The target is the carrier domain of the highly reducing polyketide synthase Dhc3 from Alternaria cinerariae.

Target sequence: EAVSIITDALVHKTAEILLMPVSEVDPSRPMYRYGVDSLVALEVRNWIARELQANMALLEILTAVPMREFAEKIAEKS

Starting antibody Fv, numbered sequentially along each chain: VH: QVQLVQSGAEVKKPGASVKVSCETSGYTFTRSAISWVRQAPGHGLEWMGWINPKNGYTNYAQKLQGRVTMTTDTSTSTAYMELRSLRSDDTAVYYCARGEQSRLYSAYWGQGTLVTVSS VL: DIQMTQSPSSVSASVGDRVTITCRASQGILNFLAWFQHKPGKAPKLLIYAADNLESGVPSRFSGSGSGTDFTLTISSLQPEDFATYYCQQYHSLSLTFGQGTRLEIK

Co-folded model of the target and the binder:
């Protein structure tokens, strides 16, 4: 439902920013494993605020937390 | 083929300014941030800052805040670094570099520009 | 800023030796660590990104390991062309920092 929708959005946005196939982004893995560094994370944070109505700290994006679990946090704050 | 070609060597007096250019080719200029790195003689590499050509955002090394300005010109795919109020310890080789796929680590480097600051 | 401390500051080794250089971060940086080779008169060359990913075109004798705060660069069999200074760099923070460098000399 909401978490599933947010997870799919994160997977697609990550793939878009990093120019990689959506099928190669596994939401059971954290974003940094795919190369979401601090600059990419800034873009992701701004996108989350704008499109998902949640304010996340940059360091929350740069964690070892899987994307699916991170999506749960986004859902709680939107 | 990705290339970063920098402007030529400069000799400056203390108190002057220098502006180094970095002309890029072989990739989409706005896709990657440009970092500037310098090395003074006998010293290690020092990161100076980056600029994101996509949106003009910059982040500078705290040591250089207030003295450095980084800009880009997307019509010529060129990045610039200006360092003001030069001191003798600003004598260094200055490099531009870019990451890959929007990332901050620097995969491609310019050839370097020697800036000598002497009275 | 995140401080990066390399050791040793210099090393003298023979062709064929295994050389290990370490880099310690002042706080956790996940795997956002790059290794560079720098030779006099040339631009730095990226060797390793994301702690353990070999950059395209870099010989397989180079390898990286580590995560969090402790990282290593290993050259499994030193070659004459490996004489250089090696730097680690963190890119976890928006304010990037280099280690102070390790100068590798061939005996």
């Amino acid at each position: 439902e909401a978490v599933s929708i947010i997870t799919d959005a994160l997977v697609h946005k990550t793939a878009e920013i990093l120019l990689m196939p959506v099928s190669e982004v596994d939401p059971s893995r954290p974003m940094y494993r795919y190369g979401v560094d601090s600059l990419v994370a800034l873009e992701v944070r701004n996108w989350i605020a704008r499109e998902l109505q949640a304010n996340m700290a940059l360091l929350e994006i740069l964690t070892a937390v899987p994307m699916r679990e991170f999506a749960e946090k986004i859902a709680e704050k939107s | 083929q990705v290339q970063l070609v920098q402007s030529g060597a400069e000799v400056k007096k203390p108190g002057a300014s220098v502006k180094v250019s970095c002309e890029t080719s072989g990739y989409t200029f706005t896709r990657s941030a440009i970092s500037w790195v310098r090395q003074a003689p006998g010293h290690g590499l020092e990161w100076m800052g980056w600029i994101n050509p996509k949106n003009g955002y910059t982040n500078y090394a705290q040591k250089l805040q207030g003295r450095v300005t980084m800009t880009t010109d997307t019509s010529t795919s060129t990045a610039y670094m200006e360092l003001r109020s030069l001191r003798s310890d600003d004598t260094a080789v200055y490099y531009c570099a870019r990451g890959e796929q929007s990332r901050l680590y620097s995969a491609y480097w310019g050839q370097g520009t020697l800036v000598t600051v002497s009275s | 800023d995140i401080q990066m401390t390399q050791s040793p500051s210099s090393v003298s080794a023979s062709v064929g030796d295994r050389v290990t250089i370490t880099c310690r971060a002042s706080q956790g940086i996940l795997n956002f660590l790059a290794w560079f080779q720098h030779k006099p008169g040339k631009a730095p060359k990226l060797l390793i990104y994301a702690a353990d990913n070999l950059e395209s075109g870099v010989p397989s004798r180079f390898s990286g390991s580590g995560s969090g705060t402790d990282f290593t660069l290993t050259i499994s069999s030193l070659q004459p062309e490996d004489f250089a200074t090696y730097y680690c760099q963190q890119y976890h923070s928006l304010s990037l920092t280099f280690g102070q460098g390790t100068r590798l000399e061939i005996k």

All structures and binding effects here are computed predictions, not experimental measurements.

## Variant 1

The substitutions are VH tyrosine 57 to lysine, VH serine 102 to glycine, VL leucine 30 to tyrosine and VL serine 95 to proline. VL Leu30 rests on target Tyr32, Leu62 and Thr63, and VH Ser102 grazes target Ile17, Asp37, Leu39 and Val40. The other two make no lasting contact.

The variant scores below the starting design, which remains the working design. No reliable pose emerges, so the cause is unclear.

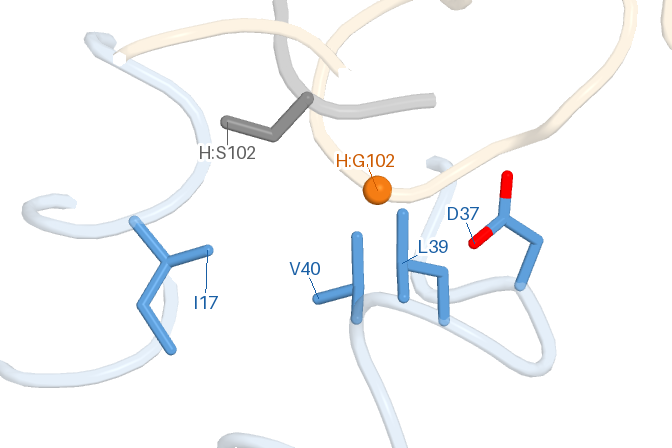
VH serine 102 to glycine, overlaid on the earlier pose near target Ile17, Asp37, Leu39 and Val40, with the old side chain gray, the new orange and the target blue. Dashes in these pictures mark polar contacts in a single prediction; the text goes by what most predictions agree on, which may be fewer bonds.

## Variant 2

VL leucine 96 to phenylalanine enlarges a CDR-L3 residue that has no steady contact with the target.

The modelled interaction gets weaker, and the substitution is dropped. The pose is uncertain, leaving no contacts to explain the loss.

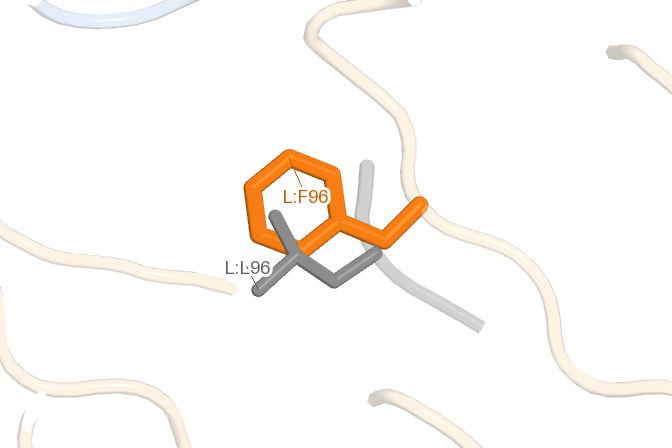
VL leucine 96 to phenylalanine, with no target residue close enough to draw.

## Variant 3

This variant combines VH glutamate 100 to asparagine, VH leucine 104 to serine, VL tyrosine 91 to arginine and VL leucine 96 to phenylalanine. VH Leu104 touches target Leu39 and hydrogen-bonds through its backbone to target Asp37. VL Tyr91 lies against that aspartate, and its backbone bonds to target Ser38. The other two lack stable contacts.

It is expected to be a stronger binder and becomes the working design. VL Arg91 forms a salt bridge with target Asp37 and backbone hydrogen bonds with Ser38. VH Ser104 hydrogen-bonds to the same aspartate and, like VL Phe96, touches target Leu39, while VH Asn100 stays out of contact. Elsewhere, VH Arg31, Ala33 and Trp50 gain contacts with target Ile17, Leu39 and Leu42, respectively, and VH Arg103 loses its bond to target Tyr34.

Giving the aspartate a positive partner and a hydroxyl plausibly helps, though no substitution is isolated. VL Phe96 scored lower alone, so its effect may depend on its neighbors.

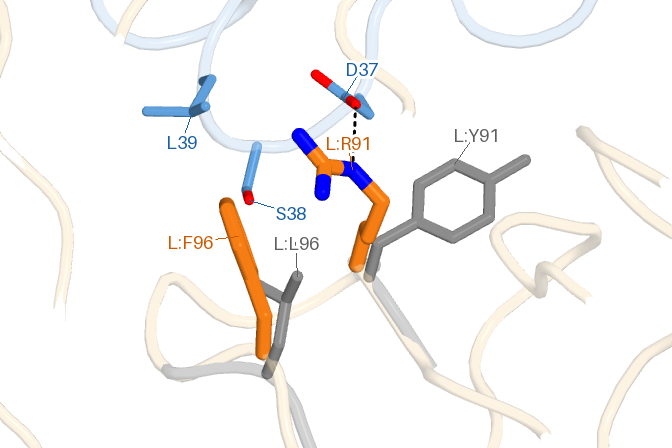
VL tyrosine 91 to arginine and leucine 96 to phenylalanine, with target Asp37, Ser38 and Leu39.

## Variant 4

VL asparagine 31 to arginine changes a CDR-L1 residue that sits against target Tyr32.

The variant scores about level with the working design and is not kept. VL Arg31 adds a hydrogen bond to target Tyr32 but brings its positive charge near target Arg33. That arginine gains a salt bridge with VL Asp52, while packing is lost elsewhere on target Tyr32, Val36 and Leu42. Gains and losses may cancel.

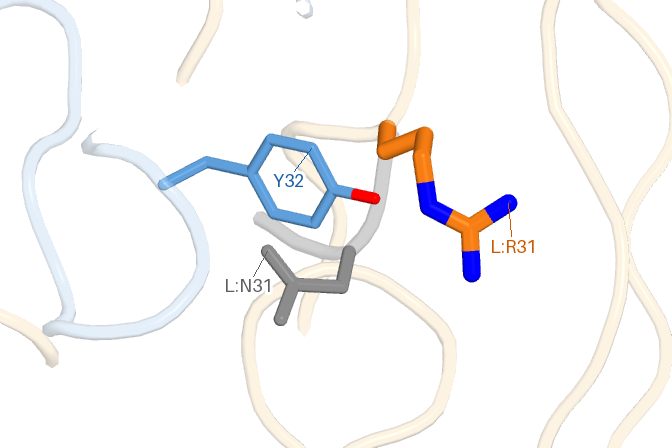
VL asparagine 31 to arginine, with target Tyr32.

## Variant 5

In VL, the substitutions are asparagine 31 to tyrosine, phenylalanine 32 to aspartate and phenylalanine 96 to glutamate. VL Asn31 touches target Tyr32, VL Phe32 spans target Tyr32, Val36, Asp37 and Leu62, and VL Phe96 meets target Leu39.

The modelled interaction gets much weaker, so the working design stands. There is no dependable pose, but two new carboxylates probably suit neither the leucines nor the negative charge of target Asp37.

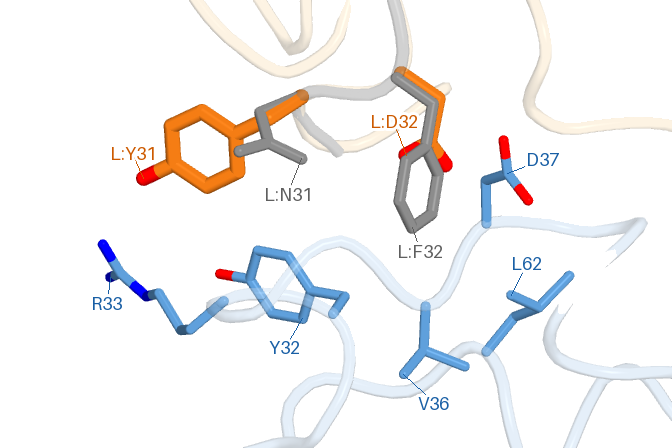
VL phenylalanine 32 to aspartate and asparagine 31 to tyrosine, overlaid on the earlier pose near target Tyr32, Asp37 and Leu62.

## Variant 6

VH serine 104 to aspartate comes with VL asparagine 31 to glycine, leucine 94 to isoleucine and phenylalanine 96 to methionine. VH Ser104 bonds to target Asp37 and shares target Leu39 with VL Phe96. VL Asn31 touches target Tyr32, and VL Leu94 covers target Ser38, Leu42 and Leu58.

Expected to be a much weaker binder, the variant is discarded. It cannot be placed with confidence, although repulsion between VH Asp104 and target Asp37 is a reasonable suspect.

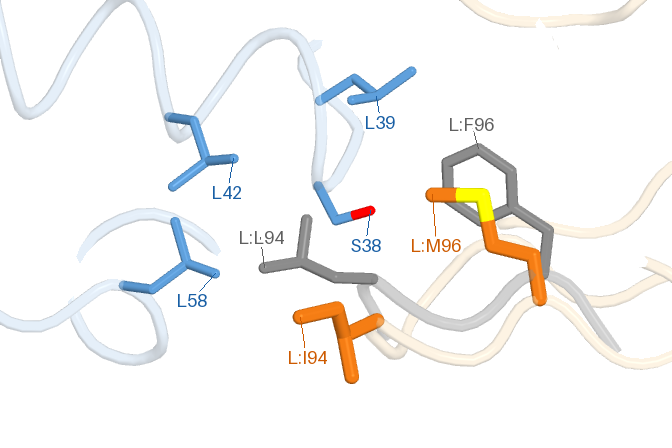
VL leucine 94 to isoleucine and phenylalanine 96 to methionine, overlaid on the earlier pose near target Ser38, Leu39, Leu42 and Leu58.

## Variant 7

VL phenylalanine 32 to leucine replaces the CDR-L1 ring lying against target Tyr32, Val36, Asp37 and Leu62.

The modelled interaction gets much stronger, and this becomes the working design. VL Leu32 keeps only the contacts with target Asp37 and Leu62, so added contacts do not explain the gain. A smaller side chain that is still hydrophobic may fit this space with less crowding.

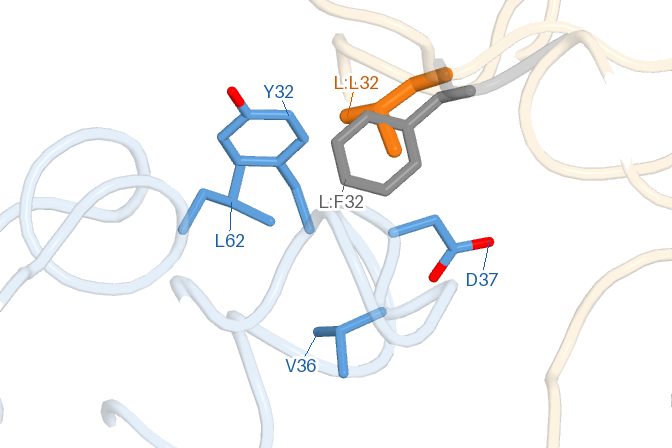
VL phenylalanine 32 to leucine, with target Tyr32, Val36, Asp37 and Leu62.

## Variant 8

Here VH asparagine 52 to glutamine joins VL leucine 32 to lysine, arginine 91 to isoleucine and leucine 94 to phenylalanine. VH Asn52 hydrogen-bonds to target Glu43. VL Leu32 touches target Asp37 and Leu62, VL Arg91 holds target Asp37 and Ser38, and VL Leu94 contacts target Ser38, Leu42 and Leu58.

The variant scores far below the working design and is set aside. Its pose is unreliable. Isoleucine cannot preserve the salt bridge, and lysine is a poor partner for target Leu62, so either could contribute.

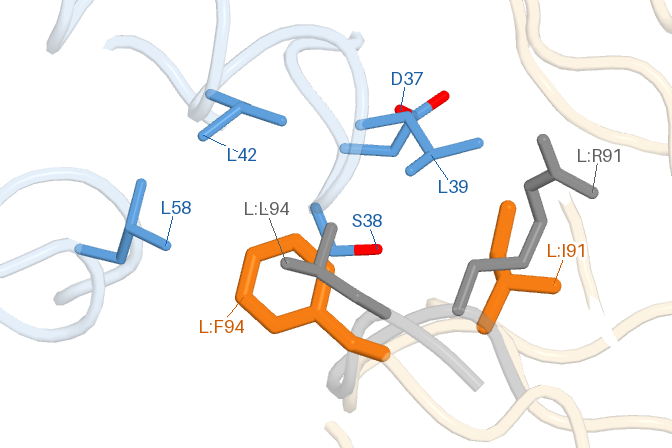
VL leucine 94 to phenylalanine and arginine 91 to isoleucine, with target Asp37, Ser38, Leu42 and Leu58.

## Variant 9

VH asparagine 52 to aspartate, glutamine 101 to tyrosine and serine 104 to asparagine accompany VL arginine 91 to tyrosine. VH Asn52 bonds to target Glu43, and VH Gln101 touches target Leu19. VH Ser104 and VL Arg91 both engage target Asp37, the arginine also bonding to target Ser38.

A much weaker binder is expected, and nothing is carried forward. No convincing pose is found. Changing both polar partners of target Asp37 while putting an acid near Glu43 may be responsible.

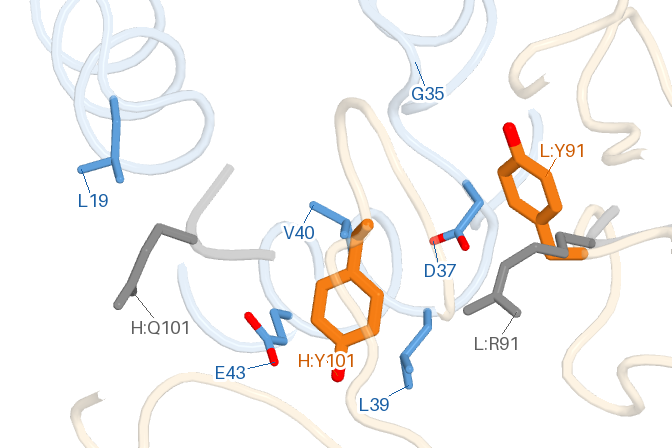
VL arginine 91 to tyrosine and VH glutamine 101 to tyrosine, overlaid on the earlier pose near target Leu19 and Asp37.

## Variant 10

The substitutions are VH asparagine 52 to lysine, VH serine 102 to proline, VL leucine 30 to phenylalanine and VL asparagine 31 to phenylalanine. The VH residues contact target Glu43 and Leu18, respectively. Both VL residues touch target Tyr32, and VL Leu30 also reaches target Thr63.

The modelled interaction gets weaker, leaving the working design unchanged. VH Lys52 lies against target Leu39 instead of pairing with Glu43, and VH Pro102 stays on target Leu18. Both rings retain their predecessors' contacts, with VL Phe30 adding target Leu59, but VL Leu94 loses target Leu42. The extra aromatic surface may not repay that loss and the missing hydrogen bond.

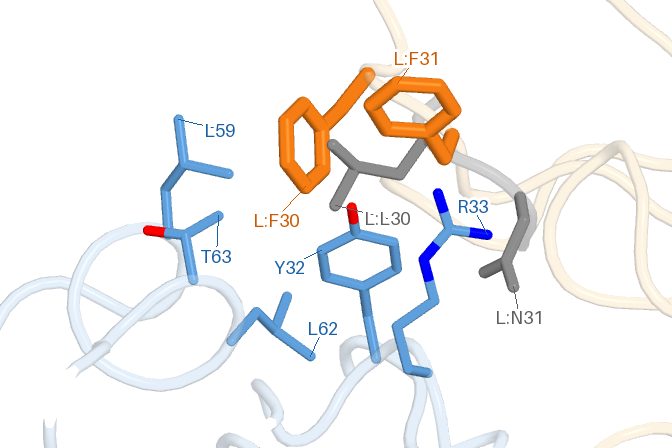
VL leucine 30 and asparagine 31 to phenylalanine, with target Tyr32, Leu59 and Thr63.

## Variant 11

VH arginine 31 to histidine and alanine 33 to glutamate are combined with VL leucine 30 to serine and leucine 94 to histidine. VH Arg31 bonds to the backbone of target Glu16 and Ile17 and touches Leu19, while VH Ala33 meets target Leu39. VL Leu30 rests on target Tyr32 and Thr63, and VL Leu94 on target Ser38, Leu42 and Leu58.

This variant scores far below the working design and is dropped. With no trustworthy pose, one can only infer that polar groups suit these largely hydrophobic patches poorly, and that histidine may lack arginine's reach.

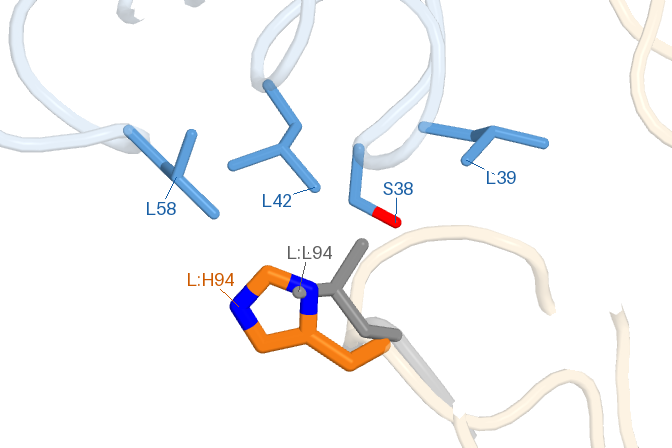
VL leucine 94 to histidine, overlaid on the earlier pose near target Ser38, Leu42 and Leu58.

## Variant 12

VH lysine 54 to arginine alters a CDR-H2 residue with no persistent target contact in the working design.

The variant is expected to be a weaker binder, so lysine stays. VH Arg54 does form a salt bridge with target Glu43, and the contacts do not account for the decline. A new ion pair need not be a net gain.

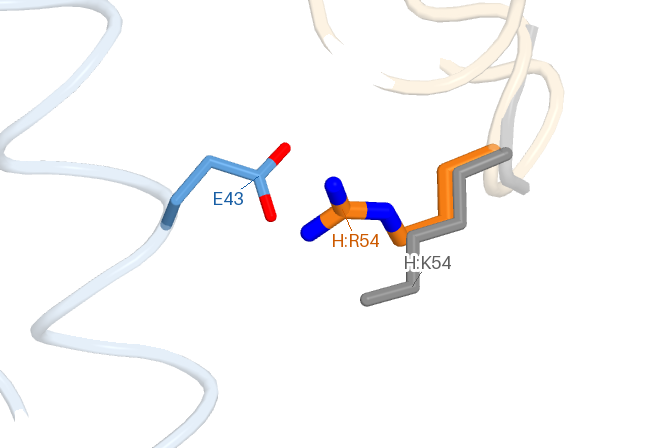
VH lysine 54 to arginine, with target Glu43.

## Variant 13

In VH, the substitutions are asparagine 55 to serine, asparagine 100 to arginine and serine 102 to glycine. Only VH Ser102 has a steady contact, with target Leu18.

The modelled interaction is essentially unchanged, and the working design stays. VH Ser55 and Arg100 remain out of contact, and VH Gly102 just brushes target Ile17 and Leu18. VH Ser104 gains target Leu39 as VH Arg31 loses target Leu19, possibly an even trade.

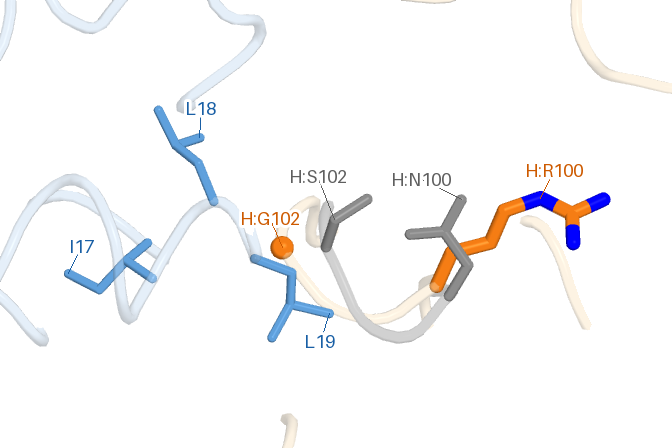
VH serine 102 to glycine and asparagine 100 to arginine, with target Ile17, Leu18 and Leu19.

## Variant 14

VH tyrosine 57 to leucine and glutamine 101 to proline come with VL histidine 92 to leucine. VH Tyr57 has no stable contact, VH Gln101 touches target Leu19, and VL His92 grazes target Ser38 and Leu59.

The variant scores above the working design and replaces it. The backbone of VL Leu92 hydrogen-bonds to target Ser38, and VH Ser104 settles against target Leu39. VH Leu57 lightly touches target Leu42, and VH Pro101 skims target Ile17 and Leu19. Better-positioned loops could explain the gain, but the credit belongs to the set.

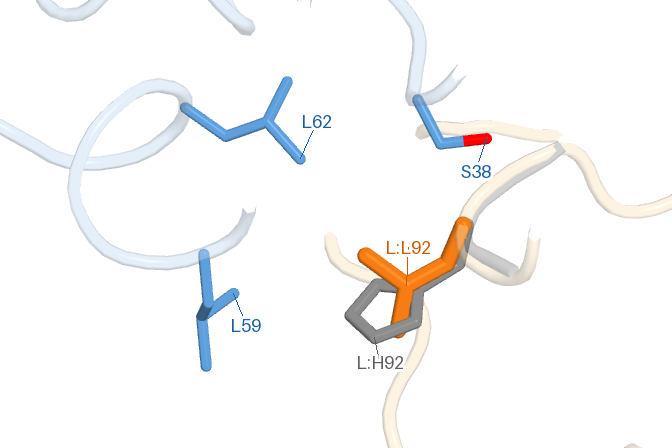
VL histidine 92 to leucine, with target Ser38, Leu59 and Leu62.

## Variant 15

VL leucine 32 to aspartate changes the residue lying against target Asp37 and Leu62.

The modelled interaction gets much weaker, and leucine is retained. VL Asp32 still touches target Asp37 but loses Leu62, and VH Arg31 loses its bond to target Ile17. Trading hydrophobic packing for adjacent negative charges is the likely cost.

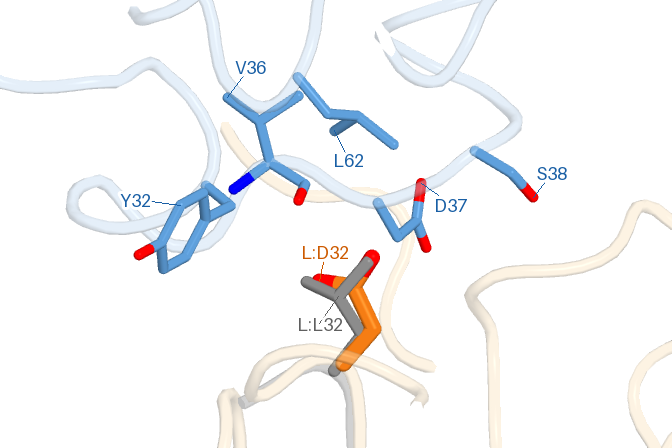
VL leucine 32 to aspartate, with target Asp37 and Leu62.

## Variant 16

VH serine 102 to leucine and tyrosine 105 to phenylalanine join VL leucine 32 to tryptophan and leucine 94 to arginine. VH Ser102 touches target Leu18 and Leu19, and VH Tyr105 touches target Asp37. VL Leu32 contacts target Asp37 and Leu62, and VL Leu94 target Ser38 and Leu58.

The variant is expected to be a far weaker binder and is not adopted. Its pose is unresolved. Tryptophan may crowd a site where leucine outscored phenylalanine, and arginine may be ill-suited to target Leu58.

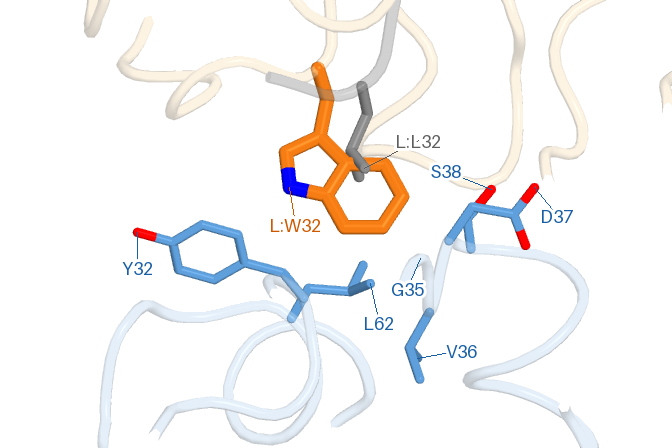
VL leucine 32 to tryptophan, with target Tyr32, Val36, Asp37 and Leu62.

## Variant 17

The substitutions are VH serine 102 to aspartate, VL leucine 30 to phenylalanine and VL leucine 92 to histidine. VH Ser102 rests on target Leu18 and Leu19, VL Leu30 on target Tyr32 and Thr63, and the VL Leu92 backbone bonds to target Ser38.

It scores far below the working design and is discarded. VL Phe30 adds contacts with target Leu62 and Ala64, but VL His92 loses the hydrogen bond and only skims target Ser38, Leu59 and Leu62. VH Asp102 puts a charge against target Leu18 and Leu19. Those costs probably outweigh the added packing.

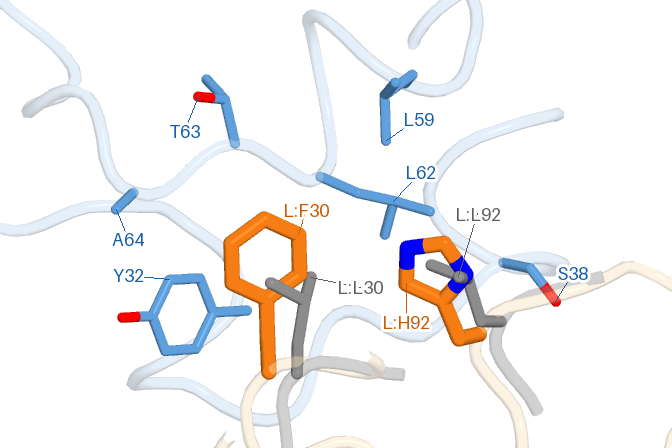
VL leucine 30 to phenylalanine and leucine 92 to histidine, with target Tyr32, Ser38, Leu62 and Ala64.

## The final design

The best design is variant 14, which also carries the substitutions of variants 3 and 7. It scores far above the start, with a confidently predicted interface.

Final sequence: VH: QVQLVQSGAEVKKPGASVKVSCETSGYTFTRSAISWVRQAPGHGLEWMGWINPKNGLTNYAQKLQGRVTMTTDTSTSTAYMELRSLRSDDTAVYYCARGNPSRSYSAYWGQGTLVTVSS VL: DIQMTQSPSSVSASVGDRVTITCRASQGILNLLAWFQHKPGKAPKLLIYAADNLESGVPSRFSGSGSGTDFTLTISSLQPEDFATYYCQQRLSLSFTFGQGTRLEIK

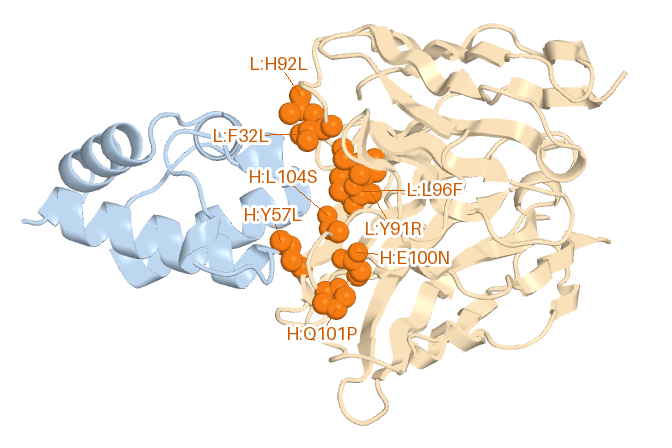
The final complex, with the target pale blue, the binder pale orange and the side chains that differ from the start as orange spheres.

The predictions favor a polar grip on the target's Asp37 and Ser38. VL Arg91 supplies a positive charge and VH Ser104 a hydroxyl for the aspartate, while the backbone of VL residues 91 to 93 bonds to the serine.

Around this center, they favor hydrophobic packing. VL Leu32 against target Leu62 has the clearest support, outscoring both phenylalanine and aspartate in single substitutions. VL Leu30 covers target Tyr32 and Thr63, VL Leu94 meets target Leu58, and VH Ala33, VH Trp50 and VL Phe96 surround target Leu39. At the target's Glu16 to Leu19 stretch, VH Arg31 donates hydrogen bonds to the backbone, and small, neutral VH Ser102 fits against the leucines.

The predictions disfavor an acid at VL 32 and, less certainly because the substitutions came in groups, other charges against the target's leucines, bulky rings in CDR-L1 and removal of VL Arg91. Arginines that add a bond to target Tyr32 or Glu43 bring no predicted gain.